# Substitutions in a nanobody designed against a Verrucomicrobiales NIPSNAP family protein

Target sequence: MKRFIITFTTFISISFTAYAKEYYELRTYKLNSPEKAVAFDKMMAAAVPLLATTELKSIGVFKARGDKSGDKNWRYVLKSCSSLDALAESSSALANEGFLEQARDYLSYAKSDPSFSRISISTFVAFDGFPELISPGKDEGGKRYFELRTYESHNELKAYLKVKMFNDGELDIFADVGLKGVFFGRALSGENLPNLTYMLVYDDEDQKKSAWNSFIKSPAWEAMKSEEMYKDTVSKIISTFLVPTVYSQIR

Starting nanobody (VHH, 123 residues): QVQLVESGGALVQPGGSLRLSCAASGFIGSIITMRWYRQAPGKEREWVAGIYLRIGATSYEDSVKGRFTISRDDARNTVYLQMNSLKPEDTAVYYCAARAREPYRLYVPKDYWGQGTQVTVSS

A model of the two together, with the target as the first chain:
């Protein structure tokens, strides 16, 4: 059982520049009605330009695509940044009288009839293999939508191994078959831990179907998923389809 | 940018063997796959073989399975196509291609092509 191996820790010269990994915050606002979602959108349309003056790199605001999960009034706010300090300090830009005027409707609902039932907040660190958020280009076809995918694991080792699987080759297969990533993050805090969460963008329904079919049938994927190291690394998958609000920077 | 240079094309007799090389340079850390294509006179370019560099998984067009083997030498940033039991119908210009995720934050991977190397299988 015991083997003494003196591990010679060598500081190997990195042959390529280590890329600074971004951090992400995802907020889910469970807004209670369409009226309250409108009030939220009025506030956030004013907030996004102010947040853009901070060290945040990207601010995405999304709503449900359809009403399949009972979340039609919910809003999803995604922030990307180069540091957690930048994330923590970003809200100071909202200490602005003009902003507070635009936020008045959202902030003025009574305690007995609040704007939201809950706010959930999760933070993430980017994957080594996808170290920063990639905002998609212009939506030429007008049918673009997003998918937020959360993979829960039943323990921390399995969560680590699933992230490793993405870095070891799954990200390469995604790119090759046209599963276009926006961000990939290992959860540092929030609900349903441990997990990883990532976002994909689709040109349309046909492109989504074609890309996933190519992924499932890929010999490279068959080779990876058969490796013992990666077995049983995901215990639950949560998928949410989203469209950006008109004021979102990620559109 | 990724640059690709093929070499090793030659005239060989049916049943013979050749090894093609594709040396990659430039921004090679972004390469996802290396692939071989071929184009016979008057025909469209067709895929022959491919390898995912990080995973090591290989794939082949049906007509070359068992005869062709794609491999790599990471120290030289080179991919090889070992072609055995060559047939006249293997006569073509062979092209190396790389699919890469560019540091330009490209939304989809970009393909890069070499200039090609001629393989002729003739008595």
């Amino acid at each position: 059982m015991k083997r003494f191996i003196i591990t010679f820790t060598t500081f190997i010269s990195i042959s390529f520049t280590a890329y600074a990994k971004e951090y992400y915050e995802l907020r889910t606002y469970k807004l209670n009605s369409p009226e309250k979602a409108v009030a939220f959108d009025k506030m956030m349309a004013a907030a996004v330009p102010l947040l853009a003056t901070t060290e945040l790199k990207s601010i995405g605001v999304f709503k449900a695509r359809g009403d399949k999960s009972g979340d039609k009034n919910w809003r999803y706010v995604l922030k990307s940044c180069s540091s957690l300090d930048a994330l923590a300090e970003s809200s100071s830009a909202l200490a602005n009288e003009g902003f507070l005027e635009q936020a008045r409707d959202y902030l003025s609902y009574a305690k007995s009839d609040p704007s939201f039932s809950r706010i959930s907040i999760s933070t993430f660190v980017a994957f080594d293999g996808f170290p920063e958020l990639i905002s998609p280009g212009k939506d030429e076809g007008g049918k673009r939508y997003f998918e937020l995918r959360t993979y829960e694991s039943h323990n921390e080792l399995k969560a680590y191994l699933k992230v490793k699987m993405f870095n070891d080759g799954e990200l390469d297969i995604f790119a090759d078959v046209g599963l276009k990533g926006v961000f990939f993050g290992r959860a540092l805090s929030g609900e349903n831990l441990p997990n990883l969460t990532y976002m994909l963008v689709y040109d349309d329904e046909d492109q989504k179907k074609s890309a996933w079919n190519s992924f499932i049938k890929s010999p490279a994927w068959e080779a990876m998923k058969s490796e013992e190291m990666y077995k049983d690394t995901v215990s639950k998958i949560i998928s949410t389809f989203l469209v950006p609000t008109v004021y979102s920077q990620i559109r | 940018q990724v640059q690709l240079v093929e070499s090793g094309g030659a005239l060989v007799q049916p049943g013979g063997s050749l090894r093609l090389s594709c040396a990659a340079s430039g921004f090679i850390g972004s390469i996802i796959t290396m692939r071989w294509y071929r184009q016979a006179p008057g025909k469209e370019r067709e895929w022959v073989a491919g390898i995912y560099l990080r995973i090591g998984a290989t794939s082949y067009e049906d007509s070359v399975k068992g005869r062709f083997t794609i491999s790599r030498d990471d120290a030289r940033n080179t991919v090889y196509l070992q072609m055995n039991s060559l047939k006249p119908e293997d006569t073509a210009v062979y092209y190396c291609a790389a699919r890469a995720r560019e540091p330009y934050r490209l939304y989809v991977p970009k393909d890069y092509w070499g200039q090609g190397t001629q393989v002729t299988v003739s008595s």

The site centred on an acidic, largely helical stretch of the target containing Asp168, Asp172 and Asp176, which faced binder Tyr52 and Arg54 in CDR2 and Arg99 and Arg101 in CDR3. CDR2 also covered a nonpolar patch formed by target Ile173, Ala220 and Met224, while CDR3 reached the target loops around Pro136 and Lys180.

Residues are numbered sequentially along each chain, not by an antibody scheme. All structures and effects on binding described here came from computation, and none was measured.

## Round 1: Ala57 to Val

Changing Ala57 to Val in CDR2 gave a better predicted binder than the starting design. Alanine had rested against target Ala220, and valine reached Ala223 as well. The pose shifted, and binder Ile55 lost contact with target Gly169. The larger nonpolar side chain probably covered this alanine-bearing helix face more fully. The variant became the template, the best design so far and the basis for further substitutions.

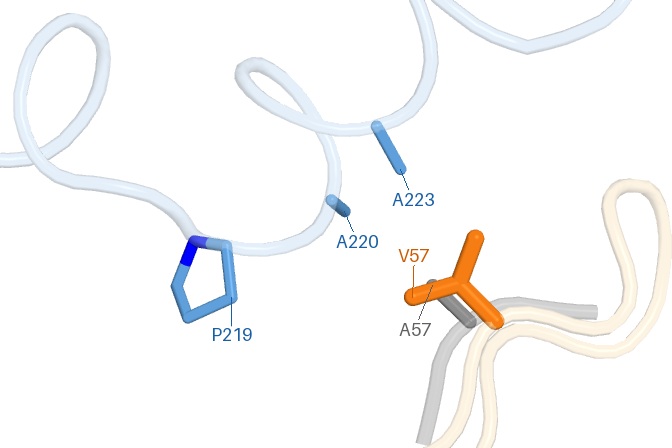
Ala57 to Val beside target Pro219, Ala220 and Ala223, with the old side chain in gray, the new one in orange and target residues in blue. Each close-up shows one of several predicted models, with close polar atoms joined by dashes; the text counts only contacts that most of the models share.

## Round 2: Tyr107 to Asn

With Tyr107 changed to Asn in CDR3, the nanobody was a better predicted binder. In the template, tyrosine had lain against target Ile134. Asparagine contacted target Phe130, Ile134, Lys180 and Gly181 and hydrogen-bonded to the Gly181 backbone, suggesting that a compact amide suited this spot better than a ring. As the pose adjusted, binder Arg54 met target Phe16, and binder Arg101 gained a hydrogen bond to the backbone of target Leu171. Asn107 was carried forward.

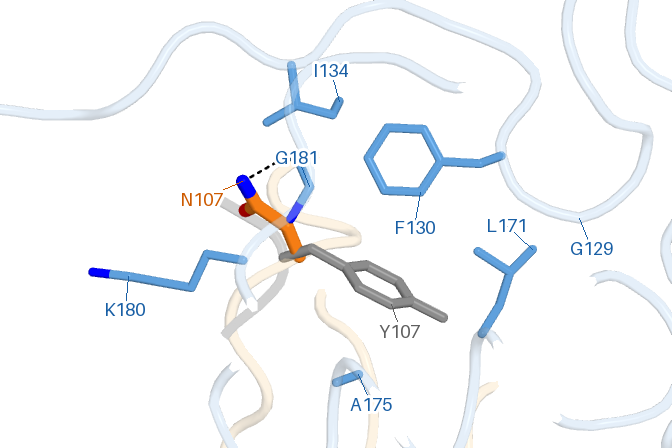
Tyr107 to Asn among target Phe130, Ile134, Lys180 and Gly181.

## Round 3: Arg54 to Lys

Replacing Arg54 with Lys in CDR2 produced a comparable predicted binder, and the template was kept. Lysine stayed against target Asp168 and gave up the Phe16 contact and the Asp172 salt bridge, but hydrogen-bonded to the Asn167 backbone. The pose moved, separating binder Ile28 and Asn77 from target Phe11. The new hydrogen bond may have offset these losses.

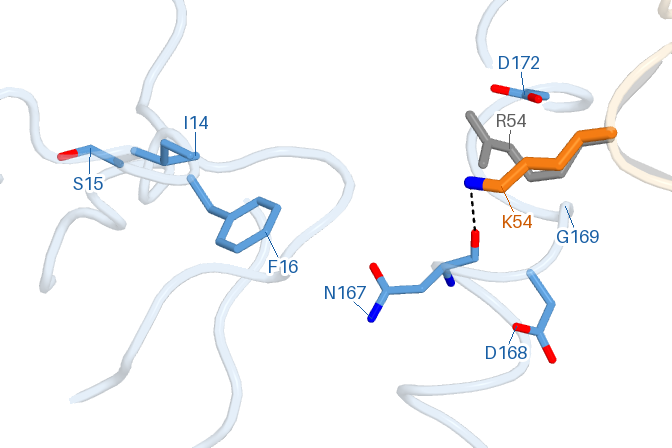
Arg54 to Lys near target Phe16, Asn167, Asp168 and Asp172.

## Round 4: Arg54 to Lys and Asn107 to Tyr

Combining Arg54 to Lys with Asn107 to Tyr made a poorer predicted binder, which was set aside. Lys54 behaved as in round 3. Tyr107 touched target Ile134, Pro136 and Lys180 but lacked asparagine's Phe130 contact and its hydrogen bond to Gly181. In the altered pose, binder Ile28 and Asn77 again left target Phe11, and binder Arg101 lost its hydrogen bond to target Leu171. Since Lys54 alone had made little difference, tyrosine was the likely cause.

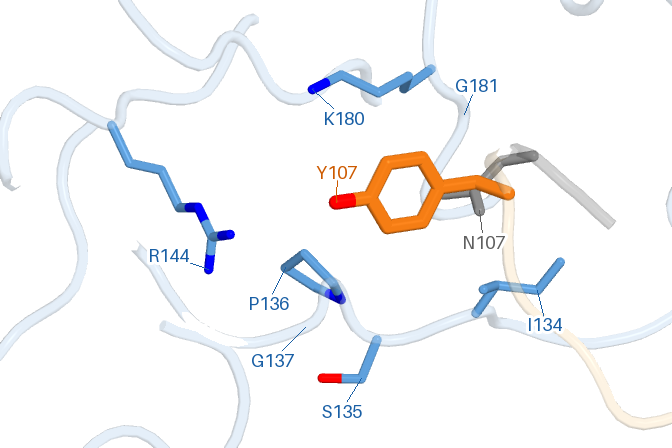
Asn107 to Tyr near target Ile134, Pro136, Lys180 and Gly181.

## Round 5: Arg35 to Lys

The Arg35 to Lys variant, altered in CDR1, was neither a better nor a poorer predicted binder and was not adopted. Arginine had formed a salt bridge with target Asp176, whereas the shorter lysine made no lasting contact. Binder Arg101 lost its hydrogen bond to target Leu171, but binder Ile32, Arg101 and Leu106 gained contacts with target Asp176, Ala175 and Phe130, respectively. This repacking may have compensated for the salt bridge.

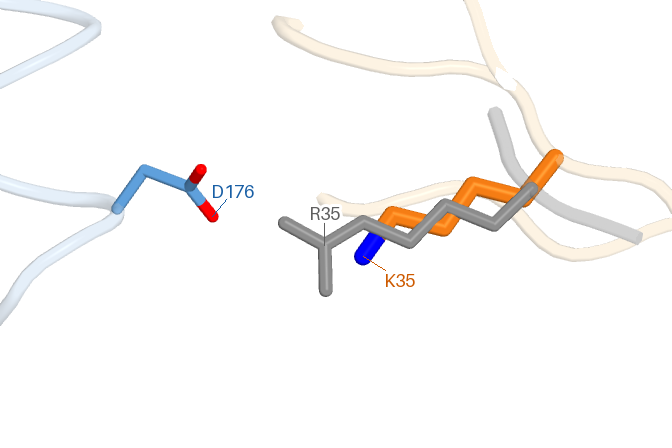
Arg35 to Lys, shown with target Asp176.

## Round 6: Arg101 to Gly

A poorer predicted binder resulted from changing Arg101 to Gly in CDR3. Arginine had lain along target Leu171 and Asp172, hydrogen-bonding to the backbone of the former and pairing with the charge of the latter. Glycine, having no side chain, replaced none of this. The pose changed, bringing binder Tyr104 onto target Tyr19 but parting binder Ile28 and Arg54 from target Phe11 and Phe16. Lost polar contacts and perhaps a more flexible loop could explain the decline. Arg101 was retained.

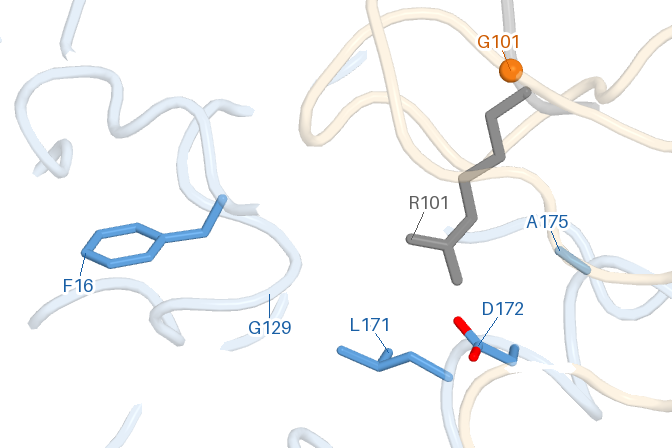
Arg101 to Gly beside target Leu171, Asp172 and Ala175.

## Round 7: Leu53 to Val and Pro109 to Arg

Together, Leu53 to Val in CDR2 and Pro109 to Arg in CDR3 yielded a much poorer predicted binder. In the template, leucine had touched target Ile14 and proline had sat against target Ala175. The variant could not be placed reliably on the target, so its contacts were unknown. Shortening the leucine or removing proline's restraint on the loop could each have contributed. Neither substitution was kept.

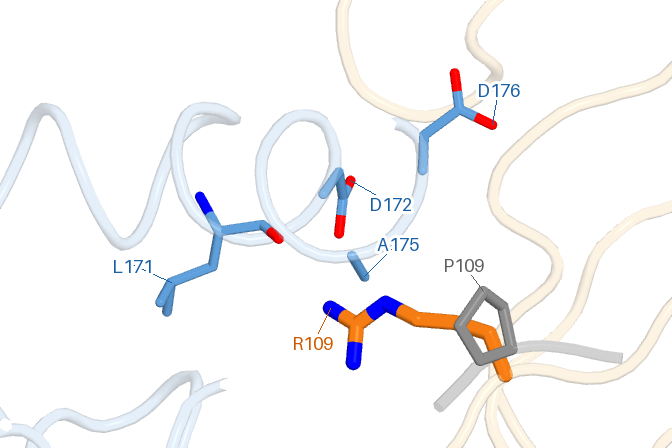
Pro109 to Arg, with the variant overlaid on the template's pose, near target Asp172, Ala175 and Asp176.

## Round 8: Leu53 to Val and Pro109 to Trp

Pairing Leu53 to Val with Pro109 to Trp also gave a much poorer predicted binder, and the template stood. Again no dependable pose emerged. Tryptophan, like arginine, may have been too large for the space beside target Ala175. However, both variants carried Val53, so the loss could not be assigned to binder position 109 alone.

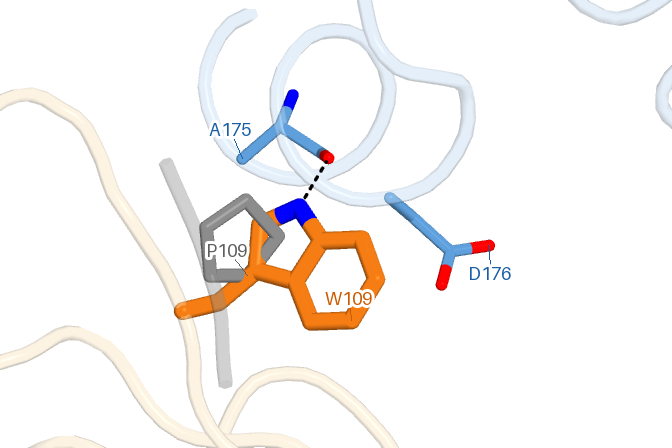
Pro109 to Trp, shown with target Ala175 and Asp176.

## Round 9: Gly29 to Phe and Arg99 to Lys

The variant carrying Gly29 to Phe in CDR1 and Arg99 to Lys in CDR3 was a better predicted binder and became the template. Where glycine had made no persistent contact, phenylalanine lay against target Ser15 and Thr17. Lysine preserved arginine's packing and salt bridge with target Asp176, though not the hydrogen bond to its backbone. Binder Ile28 lost contact with target Phe11. The surface covered by the new ring was a plausible source of the gain, but neither substitution was made alone.

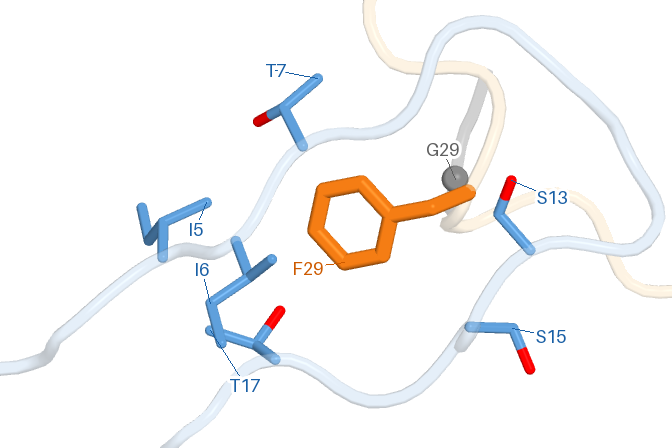
Gly29 to Phe near target Ser13, Ser15 and Thr17.

## Round 10: Asn107 to Trp

Changing Asn107 to Trp made the nanobody a poorer predicted binder than the new template. Tryptophan touched only target Ile134, forfeiting Phe130, Lys180 and the backbone hydrogen bond to Gly181. Neighbouring binder Val108 also came away from target Lys180. As with tyrosine, a bulky aromatic side chain appeared unable to fit where the small amide had, and Asn107 stayed.

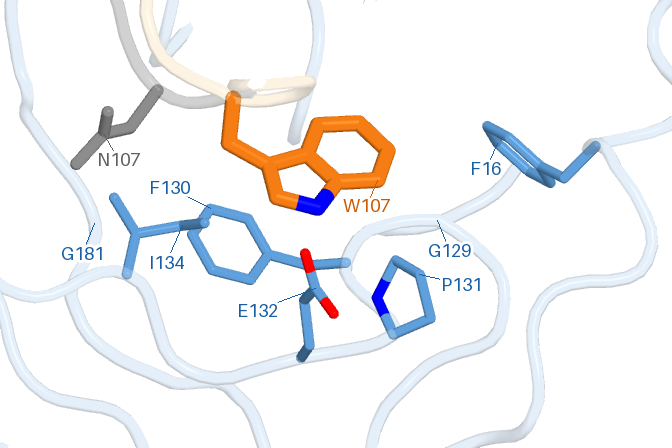
Asn107 to Trp beside target Phe130, Ile134 and Gly181.

## Round 11: Arg54 to Lys and Asn107 to Tyr

Arg54 to Lys and Asn107 to Tyr, now made on the template containing Phe29 and Lys99, again gave a poorer predicted binder and were dropped. Lysine exchanged the salt bridge with target Asp172 for a hydrogen bond to the Asn167 backbone. Tyrosine spread over target Ile134, Pro136, Lys180 and Val201 but lost Phe130 and Gly181. Read alongside rounds 2 to 4, this suggested that aromatic packing did not make up for asparagine's fit and hydrogen bond.

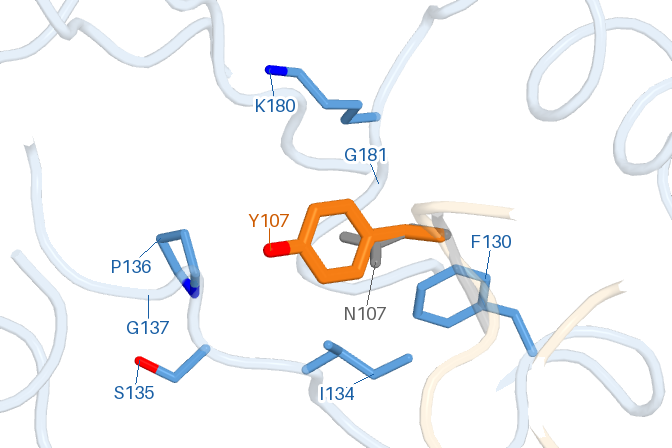
Asn107 to Tyr among target Phe130, Ile134, Pro136, Lys180 and Gly181.

## Round 12: Thr33 to Arg

The single substitution Thr33 to Arg in CDR1 produced a much poorer predicted binder and was not carried forward. Threonine had only grazed target Asp176, whereas arginine formed a salt bridge with it, so the contacts did not explain the result. One possibility was crowding of bulk and positive charge, since binder Arg35 and Lys99 already paired with that aspartate.

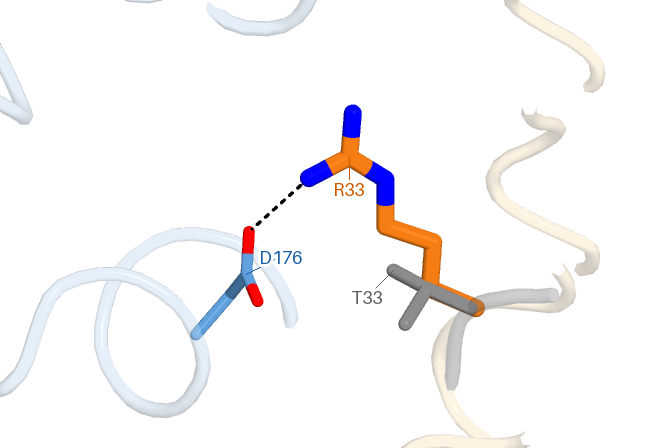
Thr33 to Arg next to target Asp176.

## Round 13: Phe29 to Ser and Tyr52 to Trp

Phe29 to Ser in CDR1 with Tyr52 to Trp in CDR2 left the nanobody about as good a predicted binder as the template, which was retained. Serine lost the ring's contacts with target Ser15 and Thr17. Tryptophan kept tyrosine's hydrogen bond to target Asp176 and its Ala220 contact, but leaned on Pro219 instead of Ile173 and Asp176. Binder Thr33 gained packing and a hydrogen bond with target Asp176, and binder Ser59 reached target Pro219. These gains may have balanced the losses.

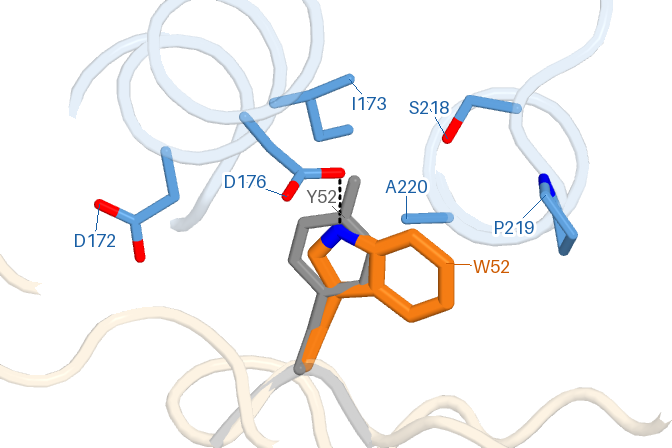
Tyr52 to Trp near target Ile173, Asp176, Pro219 and Ala220.

## Round 14: Tyr52 to Trp

On its own, Tyr52 to Trp gave a comparable predicted binder and was not adopted. Tryptophan hydrogen-bonded to target Asp176 and lay against Asp176, Pro219 and Ala220, leaving Ile173. Binder Thr33 and Ser59 gained the same contacts as in round 13. Either aromatic hydrogen-bond donor therefore seemed adequate here. The similar outcomes with Ser29 and Phe29 also cautioned against crediting round 9 to phenylalanine alone.

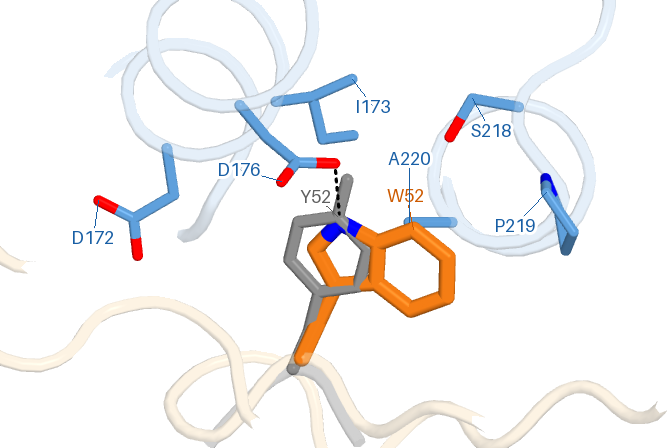
Tyr52 to Trp, shown with target Asp172, Ile173, Asp176, Pro219 and Ala220.

## Round 15: Arg54 to Glu and Lys99 to Pro

Introducing Arg54 to Glu and Lys99 to Pro made a much poorer predicted binder, leaving the template unchanged. The original residues had formed salt bridges with target Asp172 and Asp176, respectively, and the variant had no trustworthy pose. Glutamate was probably repelled by the acidic helix, while proline removed a positive charge and may have distorted CDR3. Their effects could not be separated.

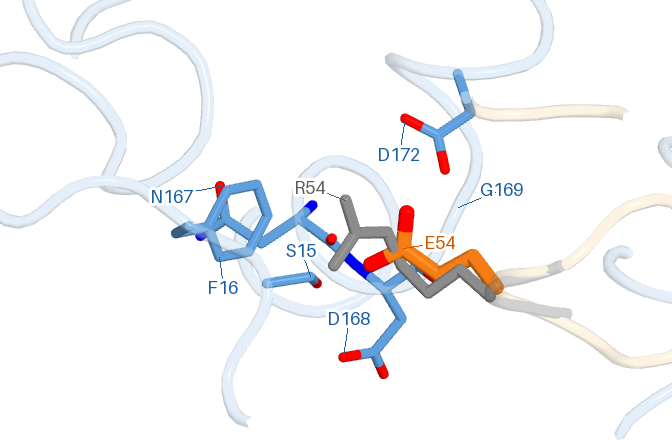
Arg54 to Glu, with the variant overlaid on the template's pose, near target Asn167, Asp168 and Asp172.

## Final design: Gly29 to Phe, Ala57 to Val, Arg99 to Lys and Tyr107 to Asn

The best design overall was the template from round 9: QVQLVESGGALVQPGGSLRLSCAASGFIFSIITMRWYRQAPGKEREWVAGIYLRIGVTSYEDSVKGRFTISRDDARNTVYLQMNSLKPEDTAVYYCAAKAREPYRLNVPKDYWGQGTQVTVSS

It was a much better predicted binder than the starting nanobody, and its interface was modelled with confidence. The framework also took part, with binder Ala24, Asp74, Asn77 and Val79 joining CDR2 Leu53 around target Phe11.

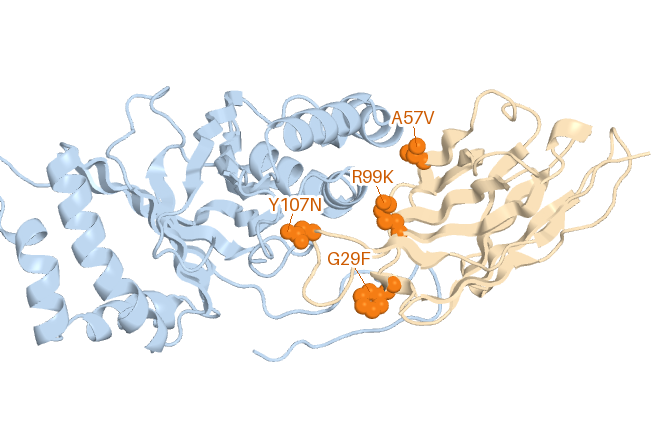
The whole final complex, with the target in pale blue, the binder in pale orange and side chains that differ from the start as orange spheres.

The predictions favored positive side chains facing the target's acidic helix, with binder Arg54 and Arg101 at target Asp172 and binder Lys99 at target Asp176. Lysine was tolerated at binder positions 35 and 54, and either Tyr or Trp supplied the ring and hydrogen bond at 52. Beyond this core, they favored a modest nonpolar side chain, Val57, against target Ala220, and a small amide, Asn107, that reached the backbone of target Gly181. Binder Phe29 and Lys99 were favored as a pair.

The predictions disfavored large aromatics at binder position 107, glycine at 101 and arginine at 33, where even an added salt bridge accompanied a large loss. They also argued against Glu54 combined with Pro99, and against Val53 combined with a bulky replacement for Pro109.